The target is a DNA-binding helix-turn-helix protein from Bacillota.

Target sequence: MSRCSDKILSMLSEKNMSYGELSRRTGIPKSALQRYAVGETEKIPVDRLEQIAYALDTTPAELLEWESDTGNSMYGNHVQNLLYFEKNQELLDLYKEIYDNQTLALLFDKTRDLDPSDLEMVLTIINGIRKERGLD

Starting minibinder: SEERERLRRFLDALAELAEDMPEEERRLVRRVIRVLRPLVDEGDEGYYPIVRIFIGALLLMALEAAEEEPRQ

All structures and mutation effects described here are computed predictions, not measurements.

The first variant changes Arg6 to Met in binder helix 1, where the arginine rests on target Pro116 and forms a salt bridge with Glu120. Predicted binding is preserved, and the starting design remains the incumbent. Methionine keeps only the proline contact, so the salt bridge seems dispensable.

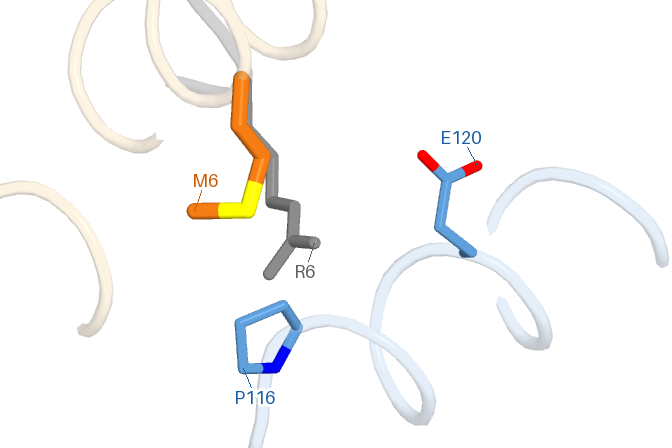
Arg6 to Met beside target Pro116 and Glu120, with the old side chain gray, the new one orange and target residues blue. Only one of the repeated predictions is pictured each time, with dashes for its possible hydrogen bonds; the text counts only contacts that most of the models share.

Ile53 to Gln, in helix 3, replaces a side chain lying against target Phe108 and Arg112. This is predicted to make a better binder, which becomes the incumbent. Glutamine keeps those contacts, leans on target Thr111 and hydrogen-bonds to the Phe108 backbone, probably adding a polar anchor without sacrificing packing.

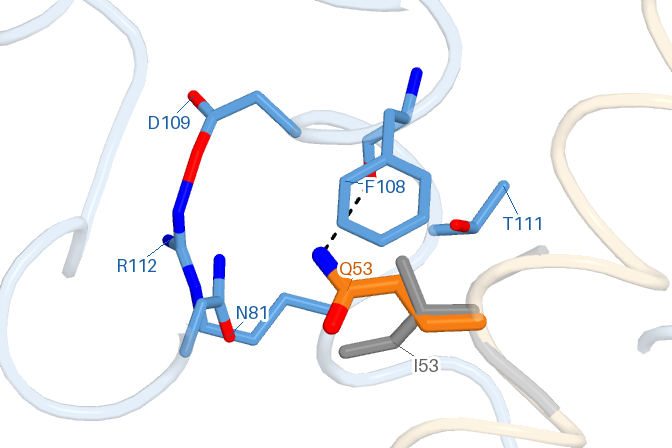
Ile53 to Gln, with target Phe108, Thr111 and Arg112.

Leu17 to Met comes paired with Leu60 to His. The first leucine contacts target Ile126 and Arg130, the second Leu107, Thr111 and Val122. Modelled recognition is far poorer than the incumbent's. Met17 only grazes the target, and His60 loses Val122. A polar ring may suit this largely nonpolar patch badly, though either mutation could be responsible.

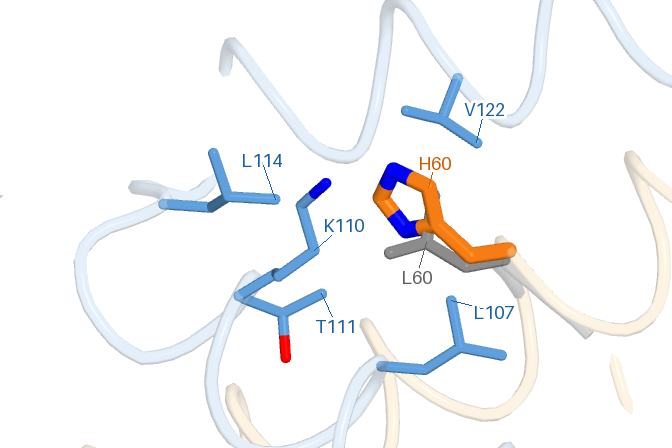
Leu60 to His, with target Leu107, Thr111 and Val122.

Gln53 to Ser shortens the side chain that bonds to the backbone of target Phe108. Binding is expected to be reduced. Serine still touches Phe108 but loses that bond and the packing against Thr111 and Arg112, suggesting that polarity is little use without reach.

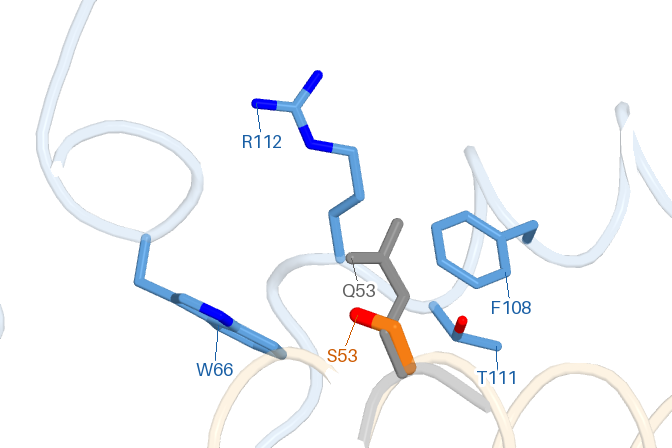
Gln53 to Ser near target Phe108, Thr111 and Arg112, with the old binder laid onto the new pose.

Phe54 to Val removes a helix 3 ring nestled among target Phe85, Leu91, Leu94, Tyr95, Ile98 and Phe108. Computed affinity is lower than the incumbent's. Valine reaches only Ile98 and Phe108, presumably leaving much of this hydrophobic pocket empty.

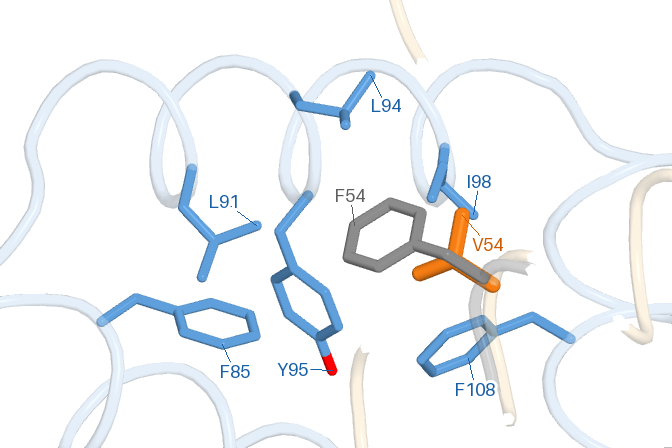
Phe54 to Val, with target Phe85, Leu91, Leu94, Tyr95, Ile98 and Phe108.

Gly56 to His adds a side chain where helix 3 just brushes target Thr111 and Leu119. The prediction is that binding will weaken sharply. The binder can no longer be placed reliably, so its contacts are unknown, but there may simply be no room for a ring.

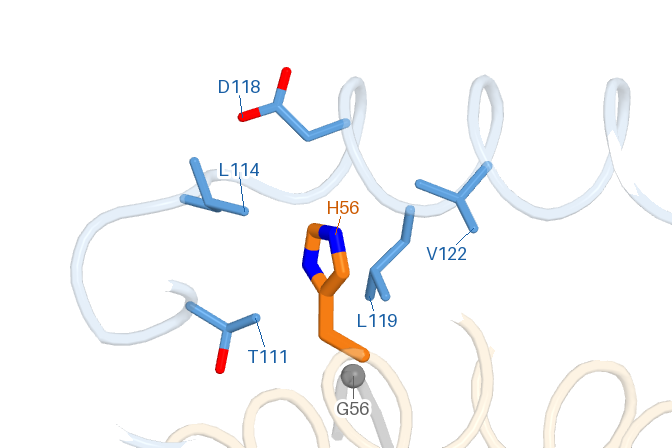
Gly56 to His, with target Thr111, Leu114 and Leu119.

Tyr47 to Leu alters a helix 3 residue that sits against target Leu91. Predicted binding is essentially preserved, and the incumbent stays. Leucine makes only a glancing contact with target Tyr84, which suggests the tyrosine's packing contributes little in this design.

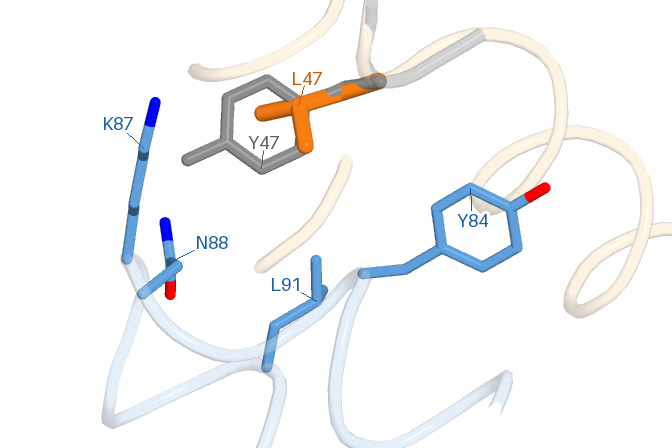
Tyr47 to Leu, with target Tyr84 and Leu91.

Ile55 to Gly strips away a side chain that scarcely reaches target Leu119. Against the incumbent, this is predicted to leave a much poorer binder. Glycine makes no lasting target contact, and the mixed gains and losses elsewhere do not explain the drop. Its flexibility and lack of bulk may destabilize helix 3.

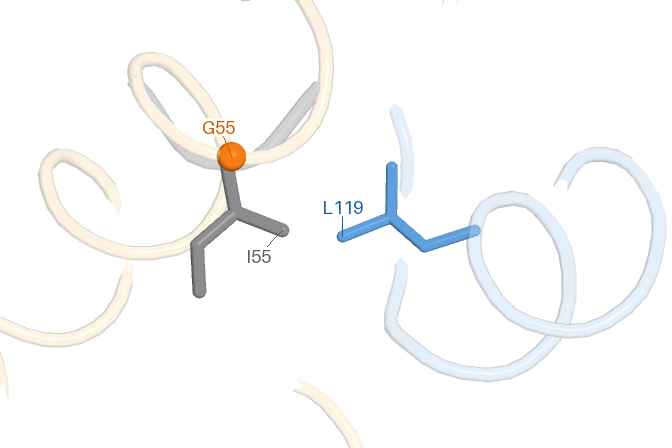
Ile55 to Gly, with target Leu119.

The next variant combines Arg31 to Ile with Leu59 to Tyr. The arginine, in helix 2, lies on target Leu94 and pairs with Glu97, while the leucine meets target Ile126. Modelled recognition is far poorer than the incumbent's. No dependable arrangement of the complex emerges, so a lost salt bridge and crowding by tyrosine both remain possible causes.

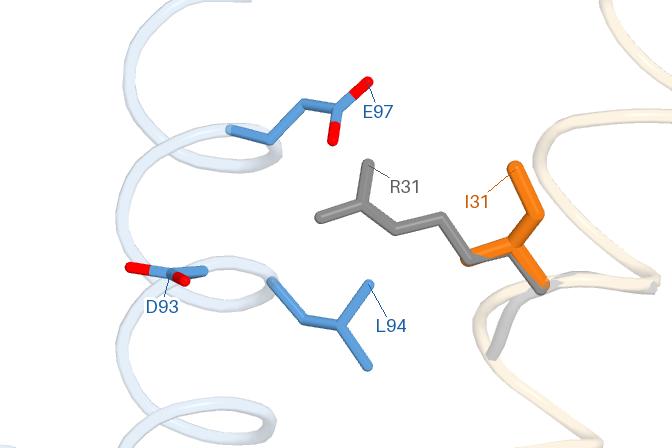
Arg31 to Ile near target Leu94 and Glu97, with the variant laid onto the earlier design's pose.

Leu63 to Ile moves the branch point of a side chain touching target Ile126. Binding is expected to be reduced. That contact survives, but others shift, with binder Leu60 leaving target Val122 and binder Leu39 leaving target Leu91. Branching close to the backbone may fit helix 3 less comfortably.

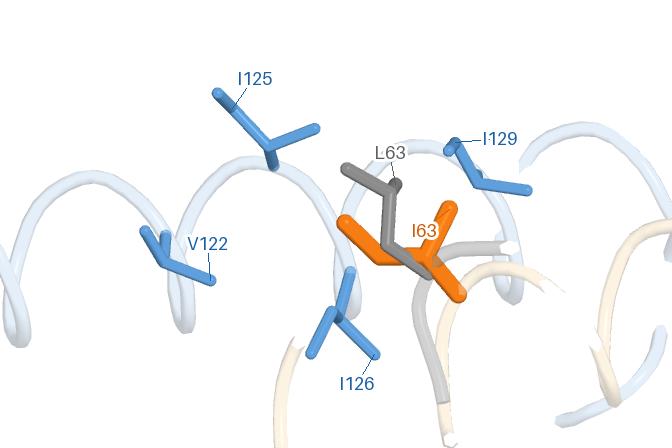
Leu63 to Ile, with target Val122, Ile125, Ile126 and Ile129.

Gln53 to Val replaces the residue spanning target Phe108, Thr111 and Arg112. Computed affinity is lower than the incumbent's. Like serine, valine keeps the Phe108 packing and the main-chain bond to Thr111 but loses the rest. With isoleucine also behind, glutamine's combination of length and an amide looks important.

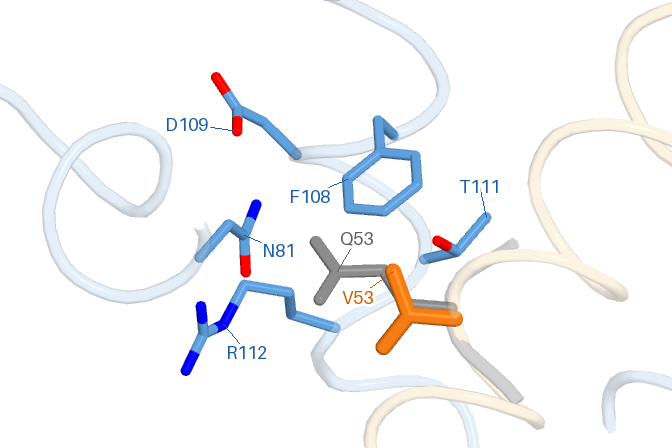
Gln53 to Val, with target Phe108, Thr111 and Arg112.

Phe10 to Leu trims a helix 1 residue that presses on target Leu119 and Glu120. The prediction is that binding will improve greatly, and this becomes the incumbent. Leucine keeps both contacts, while binder Glu3 now meets target Pro116, and binder Arg6 and Arg52 hydrogen-bond to target Ser117 and the Leu114 backbone, respectively. The smaller side chain may let its neighbors settle closer.

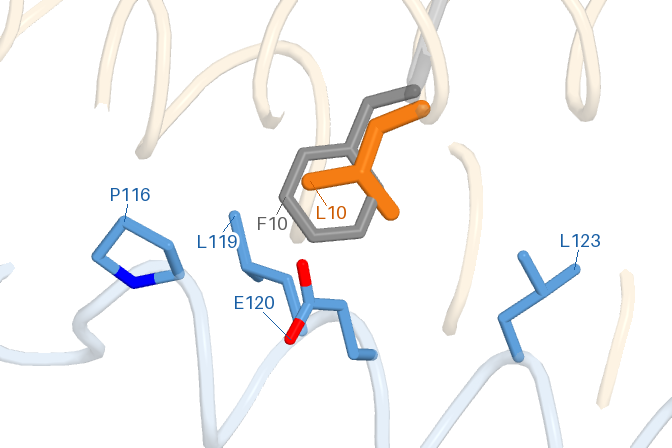
Phe10 to Leu, with target Pro116, Leu119, Glu120 and Leu123.

Arg52 to Trp exchanges the helix 3 residue that bonds to target Leu114 and lies along Asp115, Pro116 and Leu119. Predicted binding is severely impaired. Tryptophan retains only Pro116 and Leu119, and binder Glu3 and Arg6 lose their recent gains. A rigid ring apparently cannot reproduce arginine's hold on this target loop.

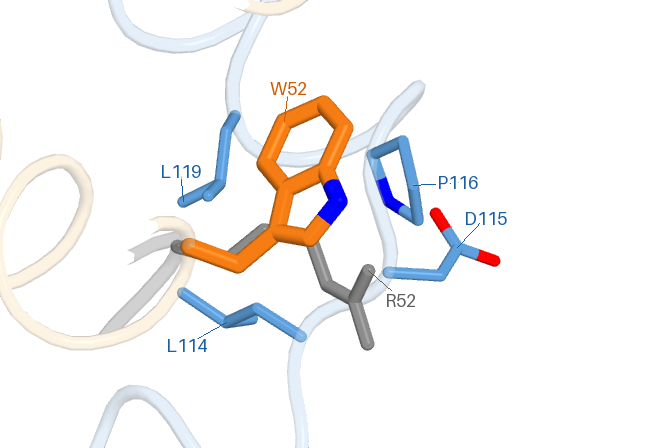
Arg52 to Trp, with target Leu114, Asp115, Pro116 and Leu119.

Ala57 to Phe arrives together with Glu69 to Ala. Ala57, in helix 3, touches target Leu107 and Phe108, while Glu69, in the binder's tail, skims target Arg133 and Leu135. The pair is predicted to make a better binder, and both enter the incumbent. Phe57 extends to target Ile98 and Leu104, while Ala69 rests on Leu135 and makes a backbone hydrogen bond to Arg133. Fuller hydrophobic packing is a plausible reason, but the two contributions cannot be separated here.

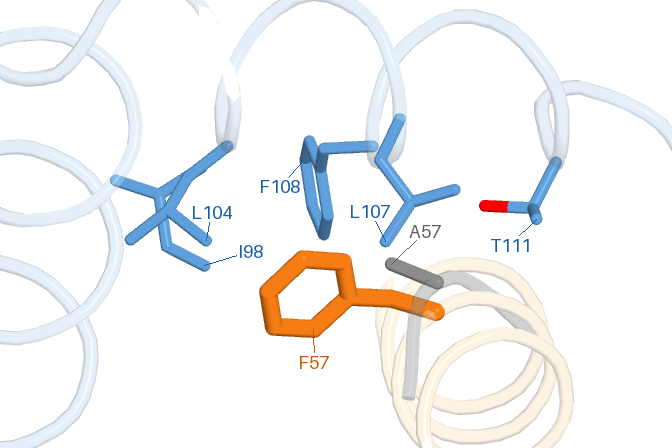
Ala57 to Phe, with target Ile98, Leu104, Leu107 and Phe108.

Leu63 to Phe enlarges the side chain beside target Ile126. Modelled recognition about equals that of the incumbent, which is retained. The ring also reaches target Ile125 and Ile129, so extra contact need not bring a gain. Unlike isoleucine, it has no branch next to the backbone, which may be why it is tolerated.

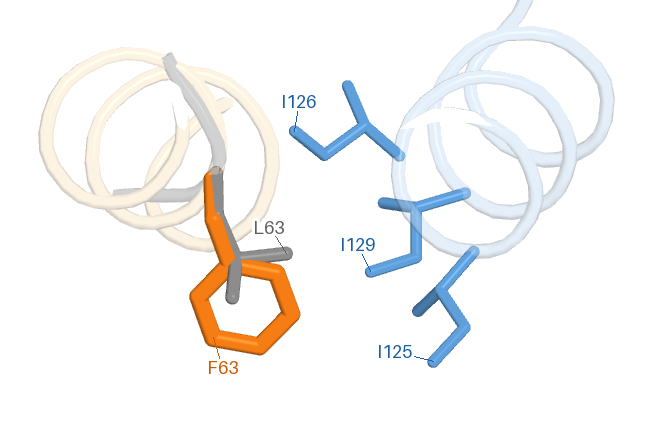
Leu63 to Phe, with target Ile125, Ile126 and Ile129.

Leu17 to Ala is combined with Tyr47 to Asn. The leucine contacts target Ile126 and Arg130, and the tyrosine now touches target Tyr84 and Leu91. Binding is expected to be greatly reduced. Only faint contacts with Arg130 and Tyr84 remain at these sites. Since position 47 tolerated lost packing earlier, suspicion falls on Ala17, although neither mutation is tested alone.

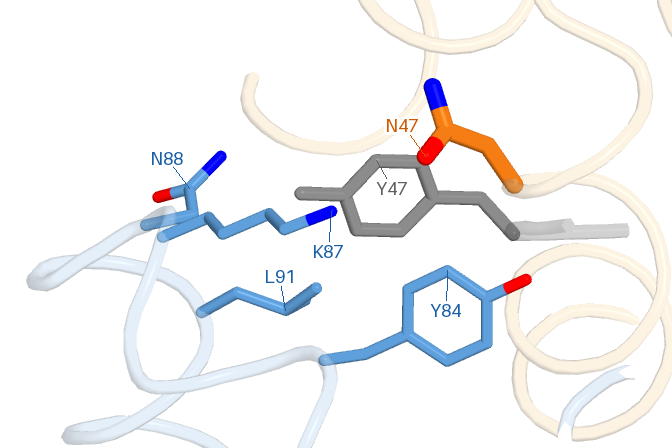
Tyr47 to Asn, with target Tyr84 and Leu91.

Ile50 to Gln puts an amide where helix 3 meets target Asn81, Phe85, Tyr95 and Phe108. Computed affinity is lower than the incumbent's. Glutamine touches just Tyr84 and Phe85 on the target, and binder helix 1 loses contacts too. This aromatic cluster probably prefers a nonpolar partner.

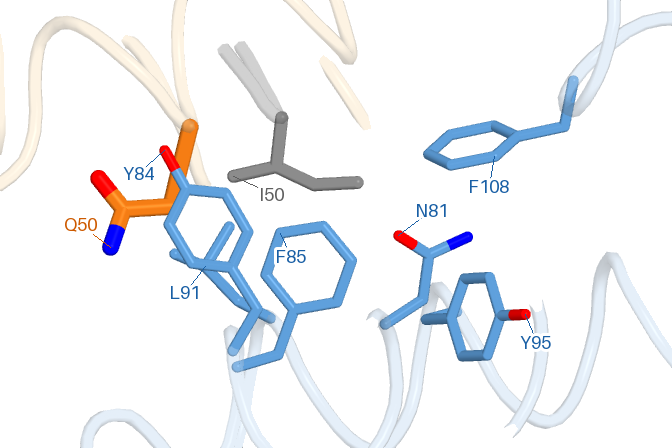
Ile50 to Gln, with target Asn81, Tyr84, Phe85, Tyr95 and Phe108.

Arg31 to Leu removes the charge from the residue engaging target Leu94 and Glu97. The prediction is that binding will weaken. Leucine hardly reaches Leu94 and cannot pair with Glu97. Arginine's length and charge both seem useful, consistent with the double variant that carried isoleucine here.

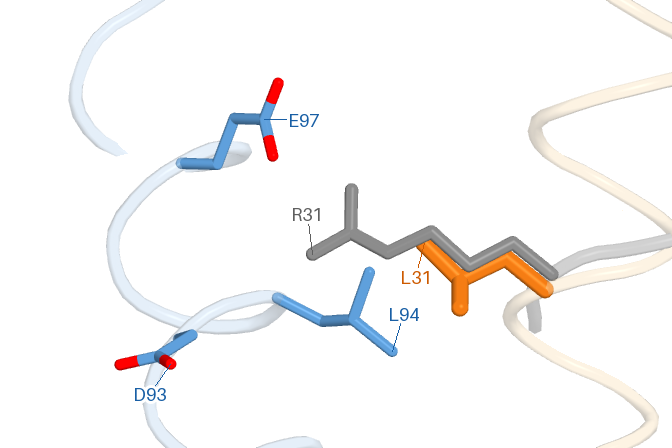
Arg31 to Leu, with target Leu94 and Glu97.

Phe57 to Ile replaces the ring lying across target Ile98, Leu104, Leu107 and Phe108. Predicted binding is impaired. Isoleucine falls short of Leu104, and binder Leu60 slips off target Thr111. Because binder Ala69 is unchanged, this supports a contribution from the ring itself.

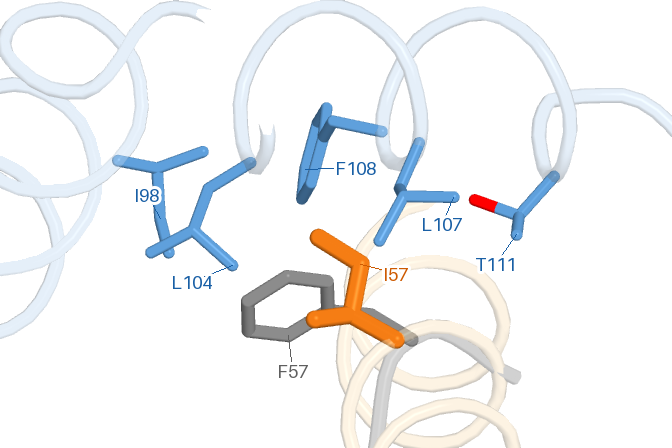
Phe57 to Ile, with target Ile98, Leu104, Leu107 and Phe108.

The best design overall carries Phe10 to Leu, Ile53 to Gln, Ala57 to Phe and Glu69 to Ala. It is predicted to bind far better than the starting design, with a confidently modelled interface.

Final sequence: SEERERLRRLLDALAELAEDMPEEERRLVRRVIRVLRPLVDEGDEGYYPIVRQFIGFLLLMALEAAEEAPRQ

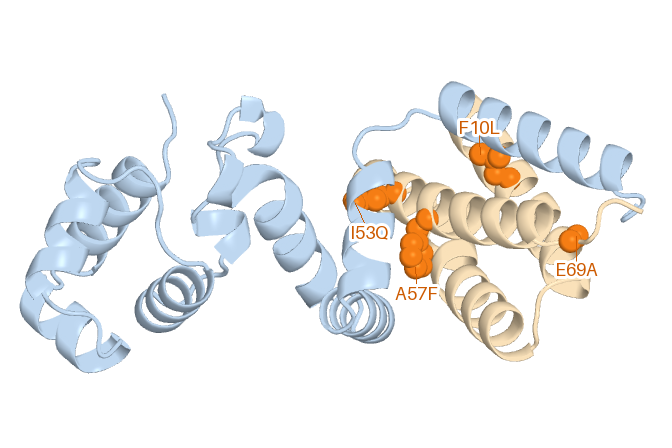
The final complex, with the target pale blue, the binder pale orange and side chains that differ from the start as orange spheres.

The predictions favor a binder whose helix 3 fills the hydrophobic surface around target Phe108, using a nonpolar Ile50 and aromatic rings at 54 and 57. Long polar side chains complete the fit: binder Gln53 and Arg52 reach the target backbone at Phe108 and Leu114, and binder Arg31 pairs with target Glu97. Facing the target helix that carries Leu119 and Ile126, leucine is preferred to phenylalanine at binder position 10, while either serves at 63. Leucines at 17, 59 and 60 and alanine at 69 look worth keeping, though that evidence comes only from paired mutations.

Binder positions 6 and 47 allow some latitude. The predictions argue against shortening the side chains at 31, 53, 54 or 57, and against glutamine at 50, tryptophan at 52 or isoleucine at 63. They also strongly disfavor glycine at 55 and histidine at 56, where slight contact with the target does not mean freedom to change.